Designing a minibinder against an AsnC/Lrp ligand binding domain

The target is the transcription regulator AsnC/Lrp ligand binding domain-containing protein from candidate division MSBL1.

Target sequence: MPEAVVLIAAESRILARVKPSPEDILEKVSQLEGVQKAAVITGPYDIAAWVEADSMDKITQTLIEKIRSIEGVKKTVTHMVIRSK

Starting binder: DPILLLELDKYNSPEDFKEDLANMPPEKYTYDLTPEDRAQIEKVLKMFGVDPKDFNGGGIAANPEKNLIIRVVEADDDQ

Predicted starting complex, target first:
Amino acid sequence: MPEAVVLIAAESRILARVKPSPEDILEKVSQLEGVQKAAVITGPYDIAAWVEADSMDKITQTLIEKIRSIEGVKKTVTHMVIRSK
Amino acid sequence: DPILLLELDKYNSPEDFKEDLANMPPEKYTYDLTPEDRAQIEKVLKMFGVDPKDFNGGGIAANPEKNLIIRVVEADDDQ
Repeated sequence: MPEAVVLIAAESRILARVKPSPEDILEKVSQLEGVQKAAVITGPYDIAAWVEADSMDKITQTLIEKIRSIEGVKKTVTHMVIRSK
Repeated sequence: DPILLLELDKYNSPEDFKEDLANMPPEKYTYDLTPEDRAQIEKVLKMFGVDPKDFNGGGIAANPEKNLIIRVVEADDDQ
């Protein structure tokens, strides 16, 4: 089964002093089908998600685009496993 | 043999894409790619309209129309 790790950077800018929190984004990411685990993390990215789907196309064309549509998401970095051993 | 990852950096802002691409170091991976690894990489590259020849020369490829950078990276090289 194809798998990926998705790193999500949230907008850090304050627009009229209102922005989605990383916890708000995490909740929406966790509700998406195919997301096996997600967490708020430290470092240059705000959220990490482990995803699985029936095909690489579903990861790259469907799931990632749903993540990118979440308000407050600035950038996604998807790591797809080519070789795991 | 290391774990190999295909990294897709997808930006919501063209300005962020251009800045990161211009500042990205010229990286070459030193790993041998099996025919299976190469086929998988090429499948993903074709999905995103990226010329597979770019990985033959440097391991970084980009599609500016999608604000997308694609790289091969090693996950276990940091031991």

Every structure and binding outcome here is computed, not measured.

Q: Trial 1 makes L8I+K10Q in the binder's first strand. L8 pairs with the backbone of target T78 and touches M80, while K10 forms a salt bridge with target E65 but lies near R68. How does this compare with the starting design?

A: The calculation strongly favors it, and it becomes the incumbent. I8 adds side-chain contact with target T78, and Q10 hydrogen bonds to E65. Isoleucine suits a strand, and neutral glutamine avoids repelling target R68, so either replacement may contribute.

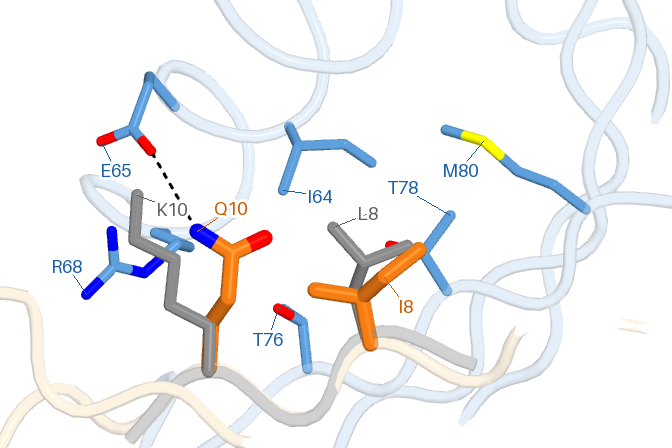
L8I+K10Q near target E65, R68, T78 and M80, with old side chains gray, new ones orange and target residues blue. The close-ups each come from a single predicted structure, whose polar contacts are dashed; the description keeps to bonds found in a majority of the models.

Q: Trial 2 makes K43Y+E74K, in the binder's second helix and third strand. Neither original residue has lasting contact with the target. What is predicted?

A: Affinity is expected to fall, so the incumbent stays. Y43 reaches target M56, K74 remains off the interface, and binder L4 loses side-chain contact with target R83. These contacts do not clearly explain the decline.

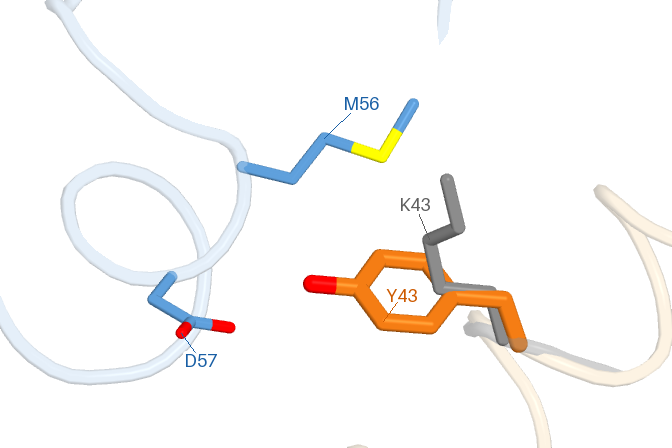
K43Y beside target M56 and D57.

Q: Trial 3 makes L4Q+E7I in the first strand. L4 forms backbone hydrogen bonds with target I82 and R83, and E7 touches target V77 and hydrogen bonds to H79. How does the pair fare?

A: It is predicted to be highly deleterious. Q4 only grazes target I82 and R83, and I7 touches H79 without a hydrogen bond. Weaker strand pairing and the lost polar contact may both matter.

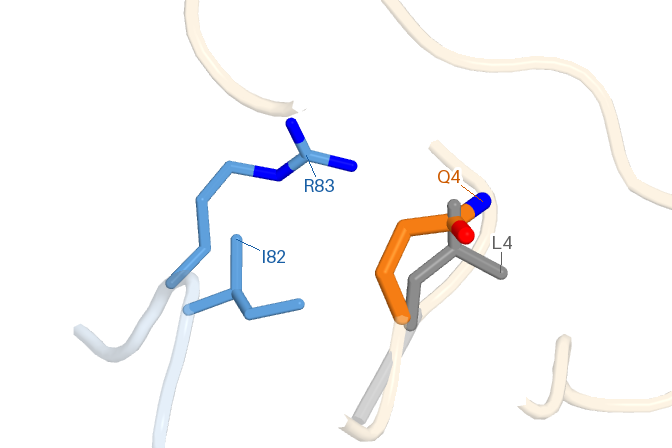
L4Q beside target I82 and R83.

Q: Trial 4 makes I3N+L4W+V44F. In the first strand, I3 rests against target K85 and L4 pairs with I82 and R83. V44, in the second helix, grazes target M56 and M80. What follows?

A: The calculation disfavors the set. F44 meets target M56, but N3 and W4 disengage, and binder L5, L6 and D37 lose contacts with target V81 or I82. The added bulk may keep the strands from sitting together.

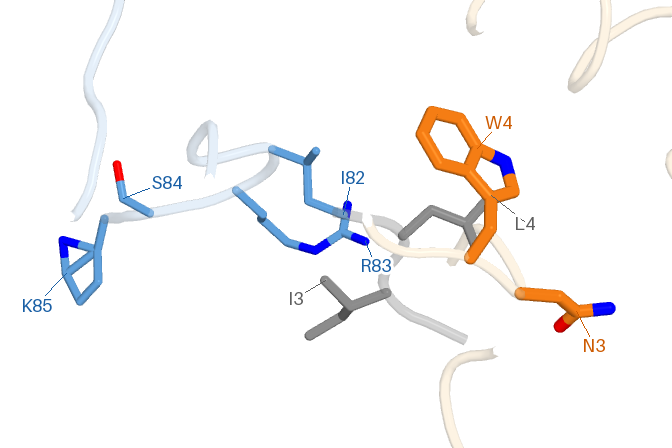
I3N+L4W near target I82, R83, S84 and K85.

Q: Trial 5 makes L4M+I8E+D32E. L4 pairs with target I82 and R83, I8 lies against target T78 and M80, and D32, in a binder loop, brushes target R83. Which way does the prediction move?

A: A large reduction in affinity is expected. M4 keeps target I82 but loses R83, and E32 is out of contact. E8 hydrogen bonds to target T78 but leaves M80, and binder Q10 loses its bond to target E65. A charge beside the nonpolar methionine is one plausible cost.

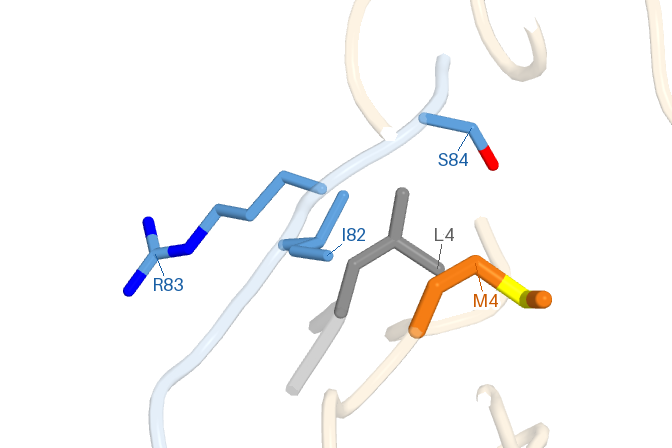
L4M near target I82, R83 and S84.

Q: Trial 6 makes I3W+L4V+I41F. I3 touches target K85, L4 pairs with target I82 and R83, and I41, in the second helix, leans on target I82. What comes of reshaping these hydrophobic side chains?

A: The combination is predicted to be deleterious. W3 shifts to target S84, V4 loses the backbone bond to R83, and F41 leaves I82. The fit here probably depends on shape as well as hydrophobicity.

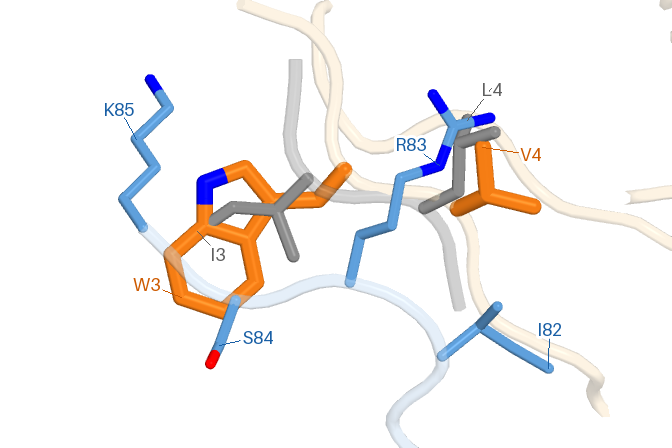
I3W+L4V near target I82, R83, S84 and K85.

Q: Trial 7 makes I3E+L4Q+M47H. I3 and L4 lie along target I82, R83 and K85. M47, in the second helix, touches target M56 and D57 and bonds through its backbone to Q61. What is the outcome?

A: This set is strongly disfavored by the calculation. H47 adds hydrogen bonds to target D57 and T60, but E3 hardly reaches R83, Q4 disengages, and binder L6 loses its backbone bond to target M80. New bonds from the helix apparently cannot offset a peeling strand.

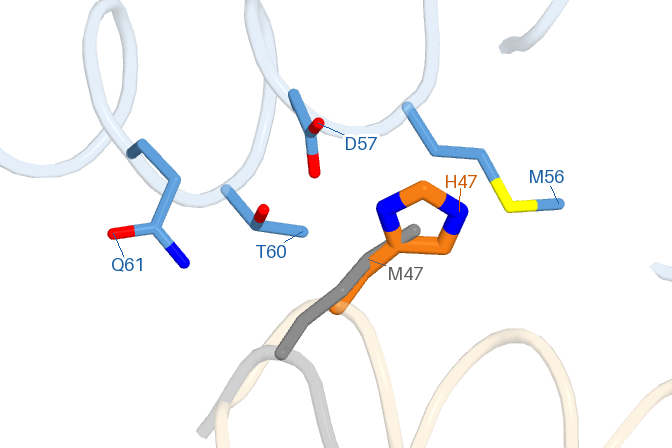
M47H among target M56, D57, T60 and Q61.

Q: Trial 8 makes D1G+Q40K+K43Y. D1 brushes target K85 from the binder's tip. In the second helix, Q40 touches target I82, while K43 has no lasting partner. How does the design respond?

A: The replacements are expected to enhance affinity, and this becomes the incumbent. K40 adds a hydrogen bond to the backbone of target I82, Y43 touches M56 and hydrogen bonds to D57, and G1 makes only glancing contact. The helix seems better anchored, although K43Y also appears in the disfavored trial 2 and cannot take sole credit.

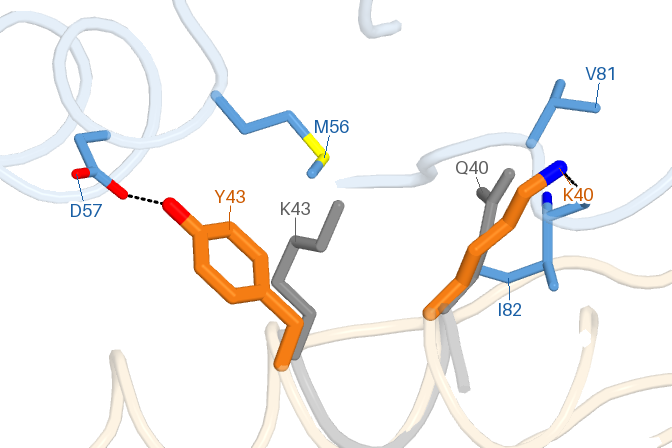
Q40K+K43Y near target M56, D57, V81 and I82.

Q: Trial 9 makes Y31R+F48L. Y31 sits in a binder loop without a regular target contact, and F48, in the second helix, rests on target T60. What does the calculation say?

A: It disfavors the pair by a wide margin. R31 finds no partner and L48 scarcely reaches target T60, while binder L4, L5 and I8 each lose contact with part of the target strand. Either aromatic ring may help hold the binder's interface in shape.

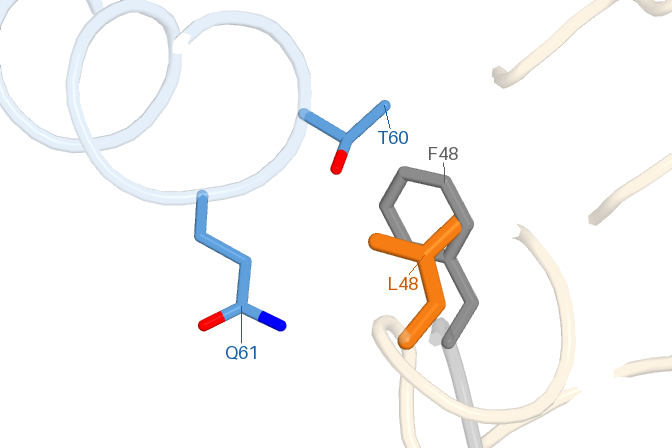
F48L beside target T60 and Q61.

Q: Trial 10 makes I3E+D78L. I3 lies against target K85, and D78, in the binder's tail, only brushes that lysine. What is expected?

A: The pair is predicted to be beneficial and is carried forward as the incumbent. E3 forms a salt bridge and a backbone bond with target R83, and L78 touches H79. Binder G1 now pairs with target K85, although binder I8 loses target M80 and binder D77 loses a salt bridge to K85. Glutamate plausibly suits this basic end of the target. It makes no such bonds in trial 7, so it may need L4 beside it.

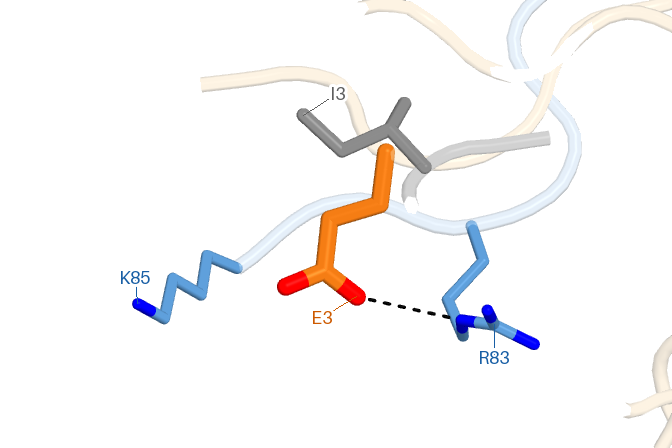
I3E beside target R83 and K85.

Q: Trial 11 makes E3S+L4M in the first strand. E3 has a salt bridge to target R83 and touches K85, and L4 pairs with and lies against target I82 and R83. How does this compare with the incumbent?

A: Lower affinity is expected. M4 reproduces the leucine's contacts and S3 still bonds to the backbone of target R83, but the salt bridge and K85 contact vanish. Binder L78 also leaves target H79. The missing negative charge is a likely contributor.

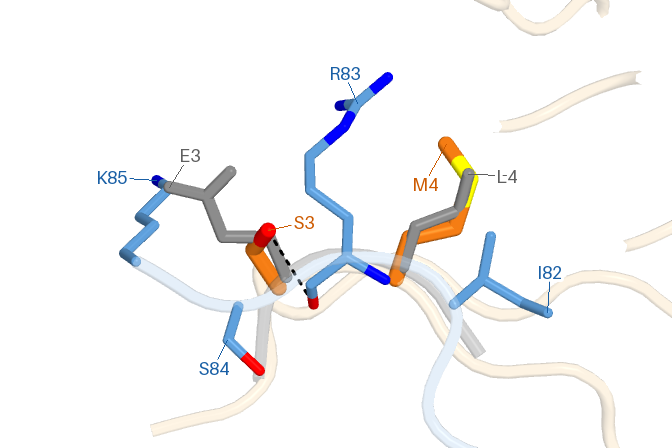
E3S+L4M near target I82, R83, S84 and K85.

Q: Trial 12 makes L4R+F48E. L4 lies along target I82 and R83, and F48 rests on target T60. What do charges do at these positions?

A: Together they are predicted to be severely deleterious. E48 hydrogen bonds to target T60 and Q61, but R4 keeps only its backbone bond to I82, and binder E3 loses its backbone bond to target R83. Lost nonpolar packing may be responsible, perhaps along with repulsion between R4 and target R83.

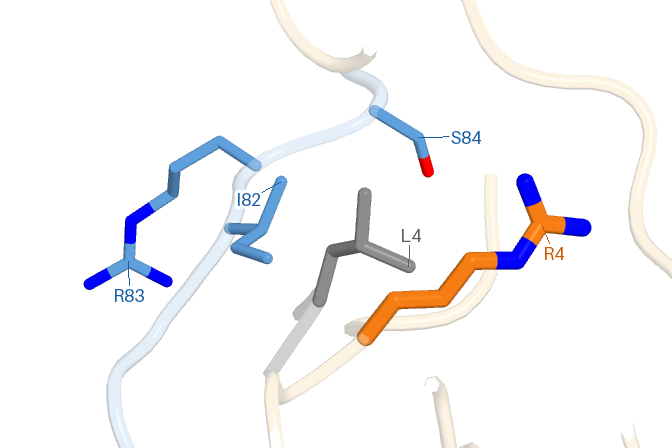
L4R near target I82, R83 and S84.

Q: Trial 13 makes Y11V+D37M. Y11, in the first strand, touches target K75 and bonds through its backbone to R68. D37, in the second helix, touches target I82 and forms a salt bridge with R83. What is the result?

A: The calculation disfavors it. V11 keeps the tyrosine's contacts, but M37 cannot form the salt bridge, and binder G1 and E3 lose backbone bonds to target K85 and R83. The acid at position 37 may help hold the end of the target strand in place.

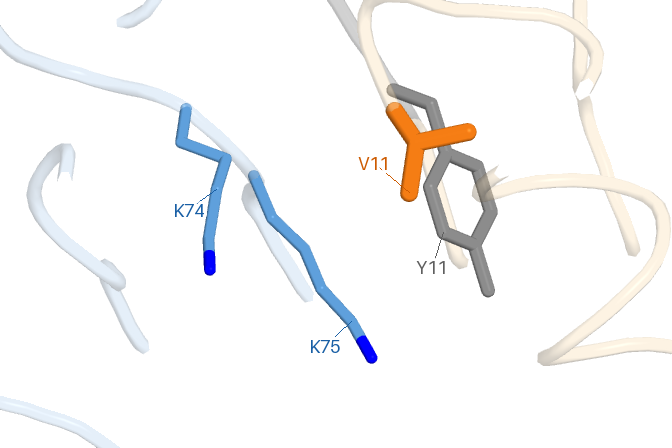
Y11V beside target K74 and K75.

Q: Trial 14 makes I8S+N12W. I8 pairs with target T78, and N12, in the loop after the first strand, hydrogen bonds to target R68, V73 and K74. How does the design fare?

A: These replacements are expected to reduce affinity sharply. S8 keeps its backbone bond and W12 stays with target K74, but the bonds to R68 and V73 disappear, as does binder Q10's bond to target E65. Tryptophan probably cannot mimic asparagine's compact amide, and serine may support the strand less well.

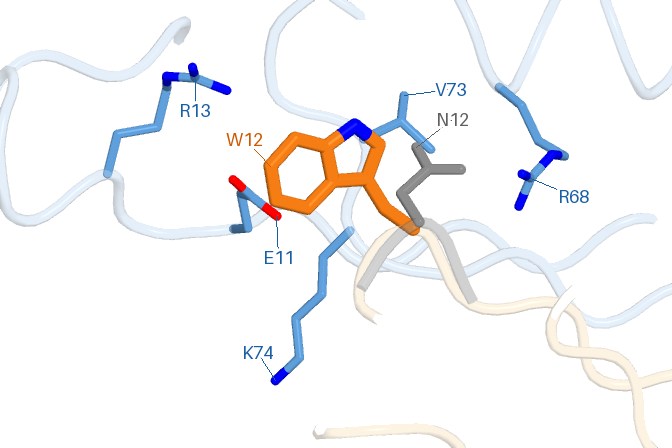
N12W near target R68, V73 and K74.

Q: Trial 15 makes D37E+L78G. D37 touches target I82 and forms a salt bridge with R83, and L78, in the tail, touches target H79. What is predicted?

A: The pair is predicted to be neutral, and the incumbent stays. E37 preserves the aspartate's contacts, G78 leaves target H79, and binder L4, L5 and K40 each give up an interaction. This suggests that either acid serves at position 37 and that the tail contact is dispensable.

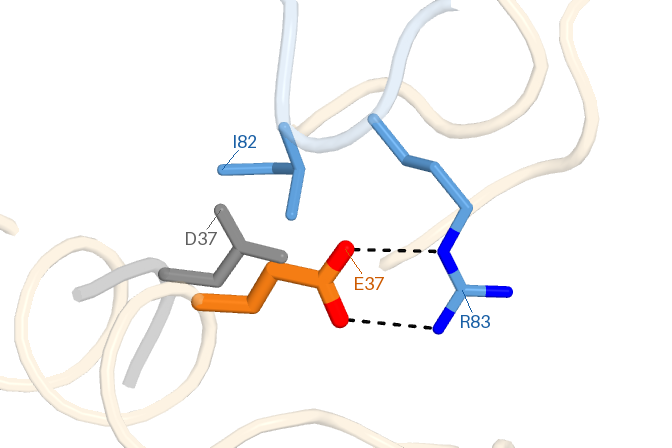
D37E beside target I82 and R83.

Q: Trial 16 makes E3D+L6N+E7N in the first strand. E3 forms a salt bridge with target R83, L6 pairs with target M80 and touches I82, and E7 touches target V77 and hydrogen bonds to H79. What happens?

A: The calculation heavily disfavors the set and gives no reliable binding arrangement, so new contacts cannot be described. Aspartate and asparagine are generally poor strand formers, and they may destabilize the binder's pairing edge.

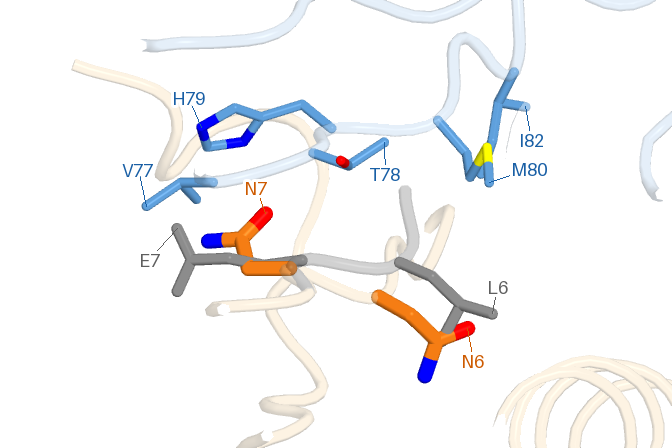
L6N+E7N near target V77, T78, H79, M80 and I82.

The best design overall is the incumbent from trial 10, carrying D1G+I3E+L8I+K10Q+Q40K+K43Y+D78L. It is strongly favored over the start, and its interface is predicted with confidence.

Final binder: GPELLLEIDQYNSPEDFKEDLANMPPEKYTYDLTPEDRAKIEYVLKMFGVDPKDFNGGGIAANPEKNLIIRVVEADDLQ

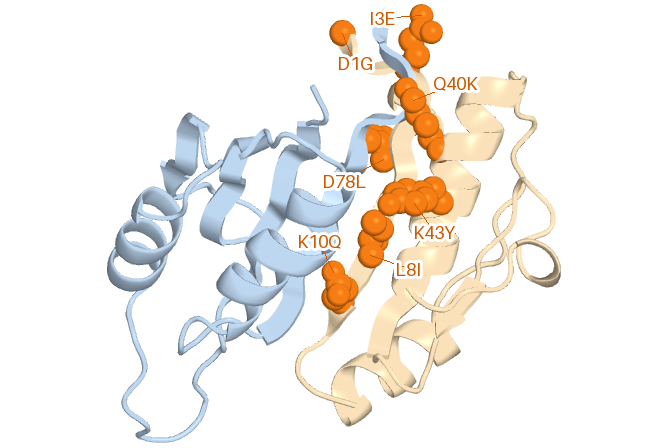
The final complex, with the target pale blue, the binder pale orange and side chains that differ from the start shown as orange spheres.

The predictions favor a binder whose residues 1 to 12 run along target K74 to K85, joined by backbone hydrogen bonds. On the binder, they favor leucines at 4 and 6 against target I82, isoleucine at 8, neutral glutamine at 10 between target E65 and R68, and asparagine at 12 for its hydrogen bonds. Acidic binder residues complement the target's basic and polar groups: E3 and an acid at 37 meet R83, E7 meets H79, and D9 and D20, both untested, meet K75. From the binder's second helix, K40 and I41 contact target I82, while Y43, M47 and F48 cover target M56, D57, T60 and Q61.

The predictions disfavor designs that replace binder L4 or F48, put polar residues at 6 or 8, remove the acid at 3, 7 or 37, or put a bulky ring at 12. Since every trial combines replacements, these preferences are inferences. Across them, keeping the strands paired appears to matter more than gaining a new contact elsewhere.